# A minibinder against a Streptomyces primase/polymerase domain

The binder covers a mixed surface of loops, a helix and several strands, where hydrophobic side chains lie among charged ones. This surface belongs to a Streptomyces protein containing a bifunctional DNA primase/polymerase N-terminal domain. The binder is a 93-residue minibinder with three helices.

Target sequence: MSTDHPPRQTLKSAALAAAARGWRVFPLRPGTTTPAVQNWQQKATSDTDKINAAWDHGPYNVGLAPCPSGLLVLDLVPANGELPPLRHRSPGIQDGADILADLTDKEGARFPVETFSVLTPGRGLHLYFTHPHGRCPQASLGADSPLGWHVAIRSADSFVPLPVSTTAEGTYEIAHDGPVRAWPDYLARKLPAAASSRTCPGRAATQQEALPLG

Starting binder sequence: MSEEEKKEELKEDLEELKGKIDELIEELEYLLEEAIEEIEEGSSIEEIKDALNSAKKVVKIIKRKILFFIAFLIRLKYGNEEWLELYEKLEKI

Folding the sequences together gives this model.
Amino acid sequence: MSTDHPPRQTLKSAALAAAARGWRVFPLRPGTTTPAVQNWQQKATSDTDKINAAWDHGPYNVGLAPCPSGLLVLDLVPANGELPPLRHRSPGIQDGADILADLTDKEGARFPVETFSVLTPGRGLHLYFTHPHGRCPQASLGADSPLGWHVAIRSADSFVPLPVSTTAEGTYEIAHDGPVRAWPDYLARKLPAAASSRTCPGRAATQQEALPLG
Amino acid sequence: MSEEEKKEELKEDLEELKGKIDELIEELEYLLEEAIEEIEEGSSIEEIKDALNSAKKVVKIIKRKILFFIAFLIRLKYGNEEWLELYEKLEKI
């Protein structure tokens, strides 16, 4: 049975589009979010020739290295049947997006919807922000962060898959194709300490795997 | 993705949203009933305020889930500019 609608965007063209934005990308093993190269943080590139060479070898998913790209990515993780920790249990809270919304309300700010964003498998969301001047904060381990339950920070020593990467759980899709906005000042006080030489490449990408978000 | 596949995915997303909203409405009804019971029992003003404040939090979350759905999930079908304008109008309500 054929689904013969040629996509307007291939994995290679998605990698090239990211490079055109100045972002640094690297291959993920096909059908997964596992890096296909060692030292992915150093090998992440916006060089068109290197991207063509890599994606001519296979249907690699596209990994984005946030810190080398000047980006912070918030990973808003669905609960997927989990309950928040007691500290975050309040009426109506169901997932990481609710936690972020509660935080922004408490700060008297608007939910940051007007930035480049990606719909993740399992109905989660990645929100992209520019990297604070000269500083790359440390990524959170797992789904949680100082921002709260299931509000993960992807930055130093971490990566995220880009659209149109596809896994068994689903496809990463652009949710809002707009400019990347600045990291909100009201959240800056909650950033982790500046990046160290810690390396955790597959772990950050697999935080979606560690949160069986589907 | 074909148009039919996008519609089916949207239907699944709408069903998921509806399920989440149904849960919140049940919680809201419970909290409002709790506030009524506190009044009938002659409870303190603080106890009554606590129940109503909890209900307000649930209403905020319902509004956010609807805005989130409009701003992000429906946009896959219709483009950026239409959804930003609609989101801004709805958020002000």

Structures and outcomes alike are computed predictions, not laboratory measurements. Each round compares a variant with the current lead, the best design so far, which at first is the starting binder.

## Round 1: V58H

Q: In short, what is the expected effect of V58H on binding?

A: It is expected to diminish binding. In the current lead, Val58 on the binder's second helix rests against Pro91 in a target loop. A small hydrophobic side chain is a natural partner for a proline ring, and histidine is probably too bulky or too polar here. The variant cannot be placed reliably on the target, so this remains an inference. Val58 stays.

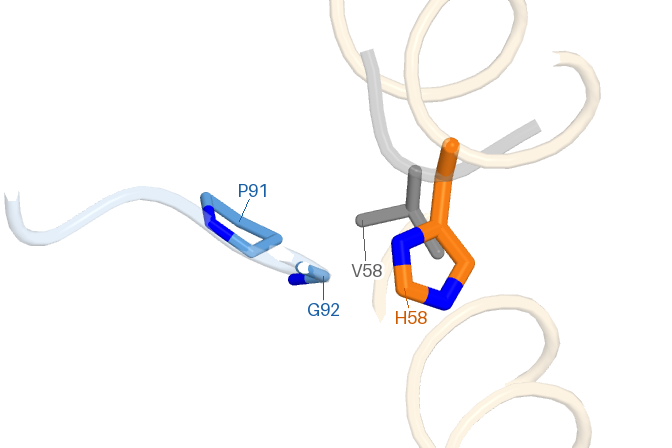
V58H beside target Pro91 and Gly92, with the old side chain in gray, the new one in orange and target residues in blue. In every panel, a dashed line is a polar contact in that particular model; the discussion ignores those that don't recur across predictions.

## Round 2: R75I

Q: R75I: keep or toss, binding-wise?

A: Either, since predicted binding is about the same. Arg75 on the binder's second helix only grazes target Ala175 and His176, and isoleucine makes no lasting contact. Binder Asn80 also loses its packing against target His176. These contacts seem to contribute little, and the current lead retains Arg75.

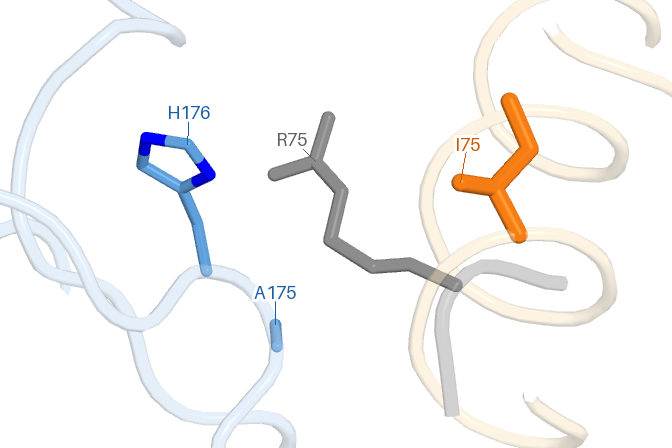
R75I with target Ala175 and His176.

## Round 3: E5D

Q: In which direction does E5D push binding?

A: Nowhere; predicted binding stays put. This replacement shortens an acidic side chain near the start of the binder's first helix, where neither version engages the target. Elsewhere, binder Glu88 no longer sits near the like-charged target Glu114, with no evident benefit. E5D is not carried forward.

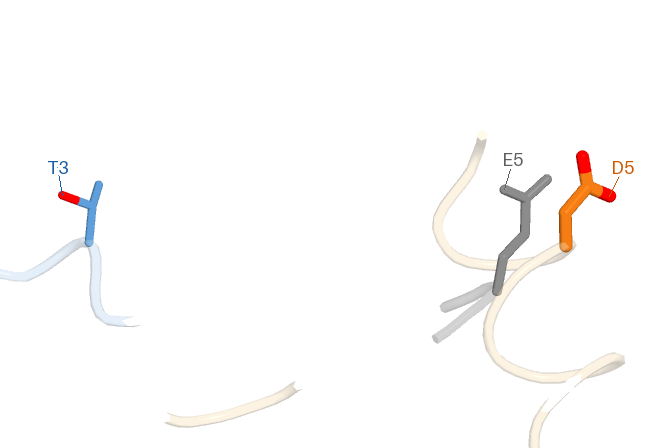
E5D with target Thr3.

## Round 4: E12Y

Q: Is E12Y harmful or helpful to the complex?

A: Neither; it is predicted to be roughly neutral. Glu12 on the binder's first helix has no stable partner on the target, so there is little to lose. The variant's placement is uncertain, leaving it unclear whether the tyrosine ring reaches anything. Glu12 remains.

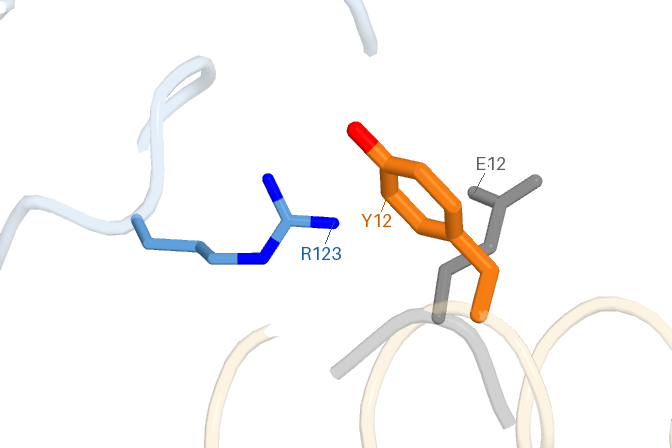
E12Y with target Arg123.

## Round 5: Y87E

Q: Is Y87E deleterious to binding?

A: No, it is computed to be neutral. Tyr87 on the binder's third helix lies against target Val113, which glutamate hardly reaches. Binder Phe68 now picks up Val113, perhaps compensating. Binder Asn80 also leaves target His176, and binder Glu88 is no longer close to target Glu114. With no net gain, the current lead keeps Tyr87.

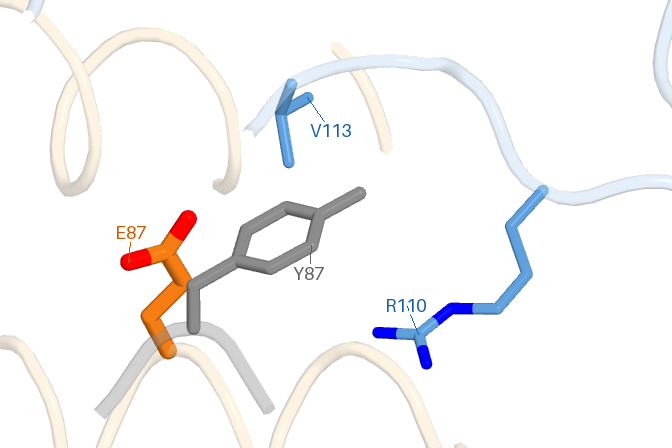
Y87E with target Arg110 and Val113.

## Round 6: K6I

Q: Is the K6I variant predicted to bind more strongly?

A: No, the prediction is comparable. Lys6, early in the binder's first helix, makes no consistent contact with the target, which may be why losing its charge matters little. The modelled complex is too uncertain to show what isoleucine does. The replacement is set aside.

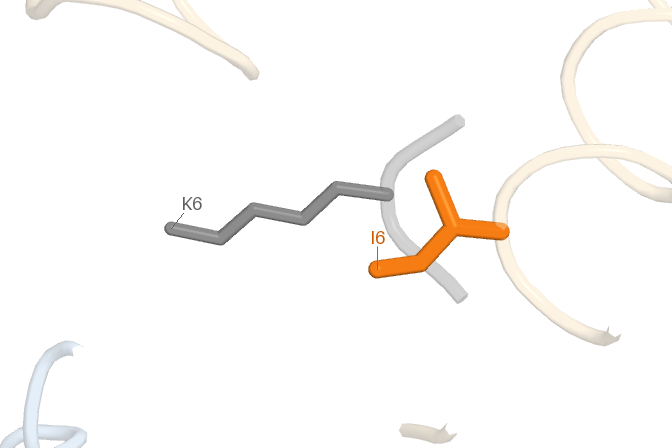
K6I, with no target residue near enough to be drawn.

## Round 7: K20A + L24H

Q: What effect should we expect from K20A + L24H?

A: The pair is expected to weaken binding. Both positions are on the binder's first helix: Lys20 forms a backbone hydrogen bond with target Gln94, while Leu24 nestles against target Gly92 and Gln94. Shortening one side chain and making the other polar plausibly spoils the fit to this loop. The variant has no dependable docked structure, and neither replacement can be blamed alone. Both are dropped.

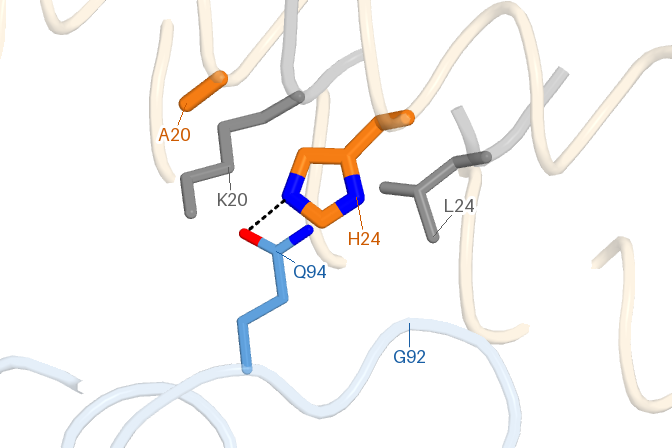
K20A + L24H with target Gly92 and Gln94.

## Round 8: K20L + R75I

Q: Keep or toss K20L + R75I?

A: Toss; predicted binding worsens. R75I alone is neutral in round 2, so suspicion falls on K20L, although a combined effect is possible. Branched, nonpolar leucine may suit the area around target Gln94 less well than flexible lysine, but the variant's contacts cannot be assigned with confidence. Both variants lacking binder Lys20 fare worse, and the current lead is unchanged.

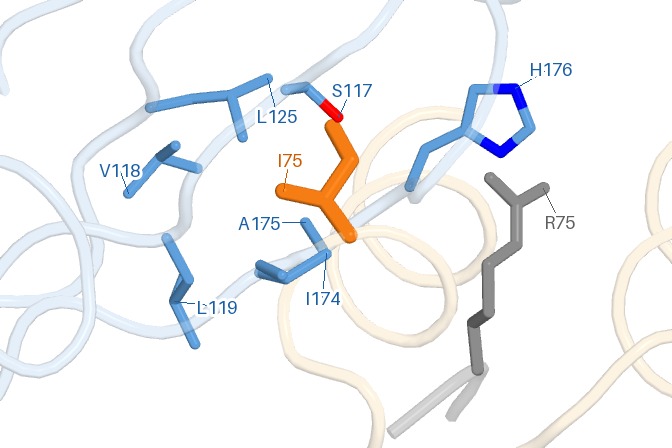
R75I with target Ser117, Leu119, Leu125, Ala175 and His176 among the residues drawn, the variant laid onto the earlier design's pose.

## Round 9: K65Y

Q: Which way does K65Y move binding?

A: Downward, according to the prediction. Lys65 on the binder's second helix hydrogen-bonds to target Gln94 and forms salt bridges with target Asp95 and Asp98. Tyrosine has no positive charge to offer this acidic patch. That is the likely cost, though no trustworthy arrangement emerges for the variant. Lys65 stays.

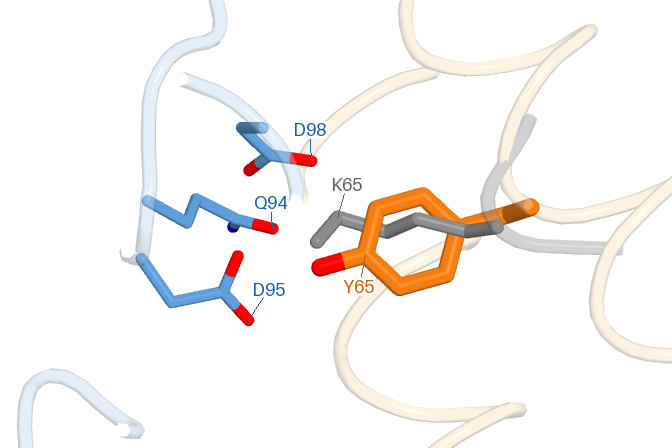
K65Y with target Gln94, Asp95 and Asp98, the variant laid onto the earlier design's pose.

## Round 10: E16Y

Q: Does E16Y help or harm the complex?

A: It is predicted to help. Glu16 on the binder's first helix only brushes target Arg123, whereas tyrosine packs against it. An aromatic ring offers a broad surface to arginine's long side chain and flat charged group, apparently serving better than an opposite charge that scarcely makes contact. E16Y enters the current lead.

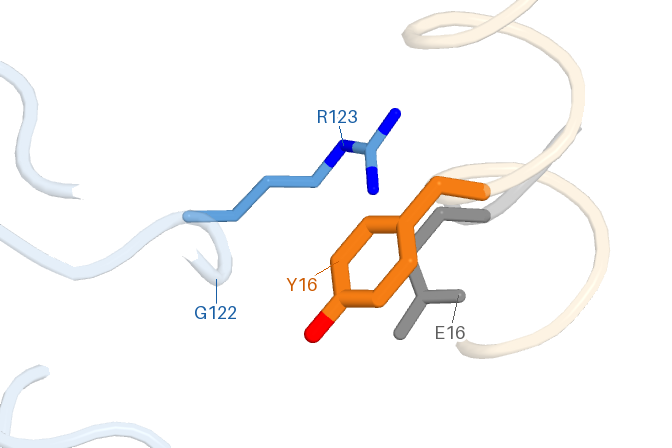
E16Y with target Gly122 and Arg123.

## Round 11: L73Y

Q: Is L73Y deleterious to binding?

A: No; it brings a large predicted advantage. Leu73 on the binder's second helix has no steady hold on the target, but tyrosine reaches Leu119 on a target strand.

New packing appears along the same helix: binder Lys65 meets target Gln94, binder Ala71 meets target Val113, and binder Phe72 meets target Phe111. Binder Trp83 loses contact with target His176. The spread of these gains suggests that reaching Leu119 helps seat the whole second helix. L73Y joins E16Y in the current lead.

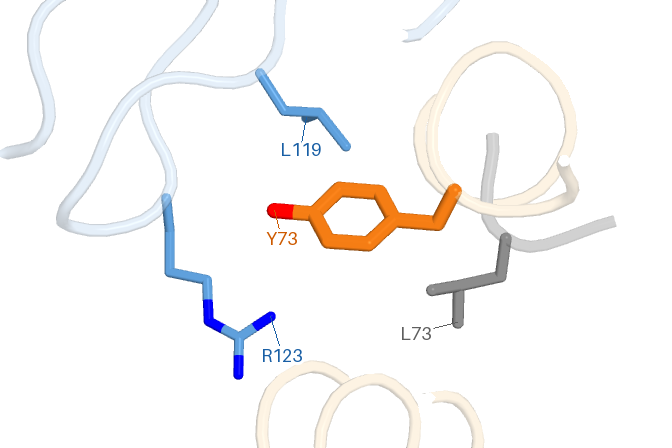
L73Y with target Leu119 and Arg123.

## Round 12: I61G + L76A

Q: Is the I61G + L76A variant predicted to bind more strongly?

A: Yes, its modelled binding is stronger. Both replacements shrink side chains on the binder's second helix. Ile61 leans on target Gly92 and Asp98, while glycine only skims Gly92. Leu76 has no regular contact, while alanine packs against target Ala175 and makes a backbone-to-backbone hydrogen bond with it.

Binder Arg64 gains a hydrogen bond to the backbone of target Gly92, plus packing and a salt bridge with target Asp98. Binder Lys65 and Phe68 lose their packing on target Gln94 and Leu125, respectively. Smaller residues may let the backbone approach and give Arg64 room, but their separate contributions are unknown. Both replacements enter the current lead.

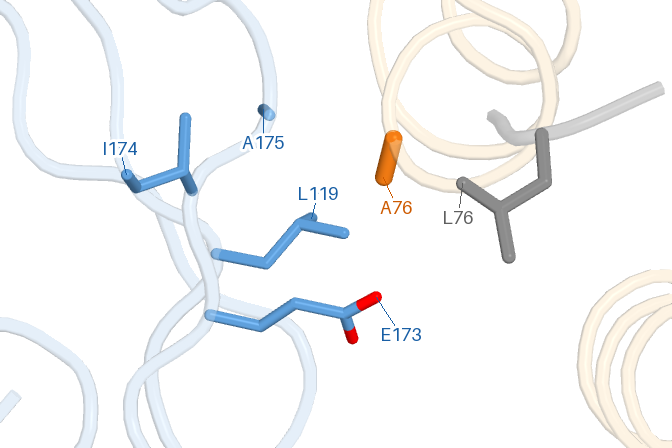
L76A with target Leu119, Glu173, Ile174 and Ala175, the old binder laid onto the new pose.

## Round 13: Y73Q

Q: Briefly, what is Y73Q expected to do to binding?

A: It is expected to have essentially no effect. Binder Tyr73 now contacts target Leu119 and Arg123. Glutamine keeps only Leu119, and binder Lys65 regains its packing on target Gln94. An aromatic ring therefore seems optional: what tyrosine and glutamine share, and leucine lacks here, is contact with Leu119. The current lead keeps Tyr73.

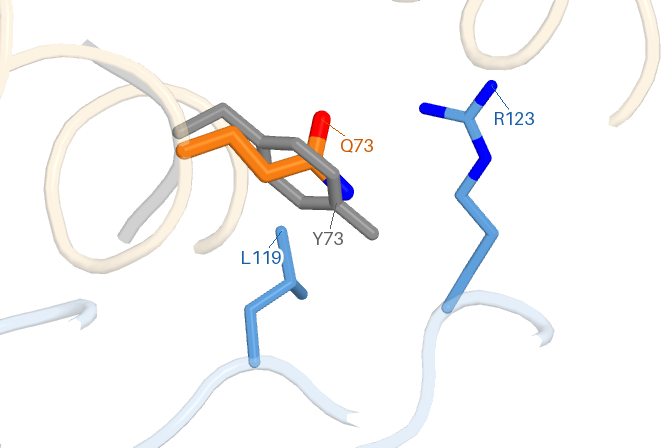
Y73Q with target Leu119 and Arg123.

## Round 14: E27D

Q: As far as binding goes, keep or toss E27D?

A: Either; computed binding hardly changes. Glu27 on the binder's first helix hydrogen-bonds to the backbone of target Gly92, and the shorter aspartate loses that contact. The bond appears dispensable, perhaps because water can take its place. Glu27 remains.

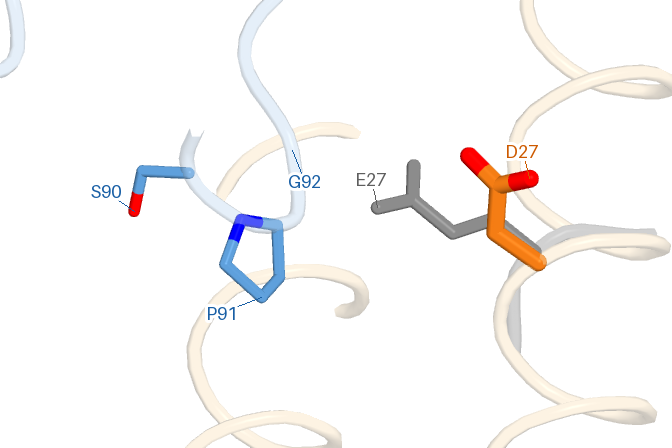
E27D with target Ser90, Pro91 and Gly92.

## Round 15: R75P

Q: In which direction does R75P push binding?

A: Neither way; the prediction holds level. In the current lead, binder Arg75 hydrogen-bonds to the backbone of target Val113 and lies against target His176. Proline keeps only the His176 contact, and binder Glu27 loses its bond to target Gly92.

In exchange, target His176 gains a backbone hydrogen bond with binder Ala71 and packing from binder Phe72, while binder Ala76 reaches target Leu119. Proline often disrupts a helix, but here gains and losses seem to balance. R75P is not carried forward.

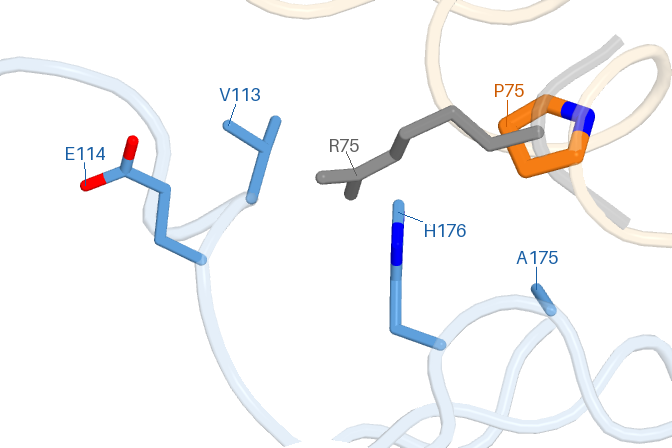
R75P with target Val113, Glu114, Ala175 and His176.

## The resulting design

The best design carries E16Y + I61G + L73Y + L76A. It is predicted to bind far better than the start, and its interface is modelled with confidence.

Final binder sequence: MSEEEKKEELKEDLEYLKGKIDELIEELEYLLEEAIEEIEEGSSIEEIKDALNSAKKVVKGIKRKILFFIAFYIRAKYGNEEWLELYEKLEKI

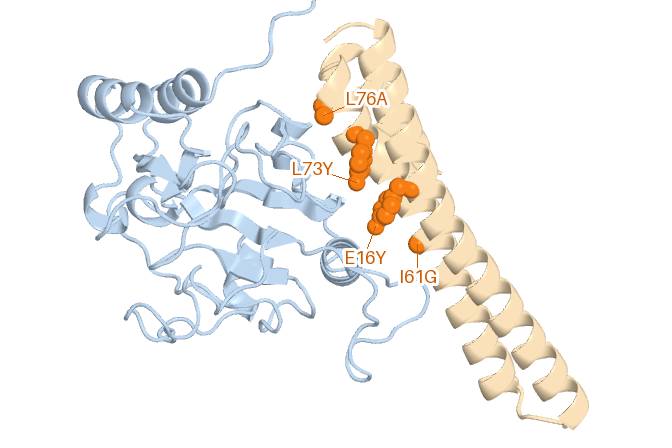
The whole final complex, with the target in pale blue, the binder in pale orange and side chains that differ from the start as orange spheres.

## What this target wants from a binder

The predictions favor an interface built around the binder's second helix. At one end, they favor small, hydrophobic Val58 against target Pro91, and positive Arg64 and Lys65 beside target Asp98. Farther along, binder Phe68 and Phe72 cover the hydrophobic area around target Phe111, though neither is tested by replacement. Position 73 does best with a side chain that reaches target Leu119, whether tyrosine or glutamine. Small residues at binder positions 61 and 76 are favored as a pair.

On the first helix, the predictions favor tyrosine at position 16 against target Arg123, and keeping Lys20 and Leu24 beside target Gln94. Binder positions 5, 6, 12, 27, 75 and 87 tolerate the single replacements tried, without gain. The changes predicted to be worth avoiding cluster opposite the target stretch from Pro91 to Asp98: histidine at binder position 58, tyrosine in place of the positive charge at 65 and, on the evidence of paired replacements, disturbing Lys20 or Leu24.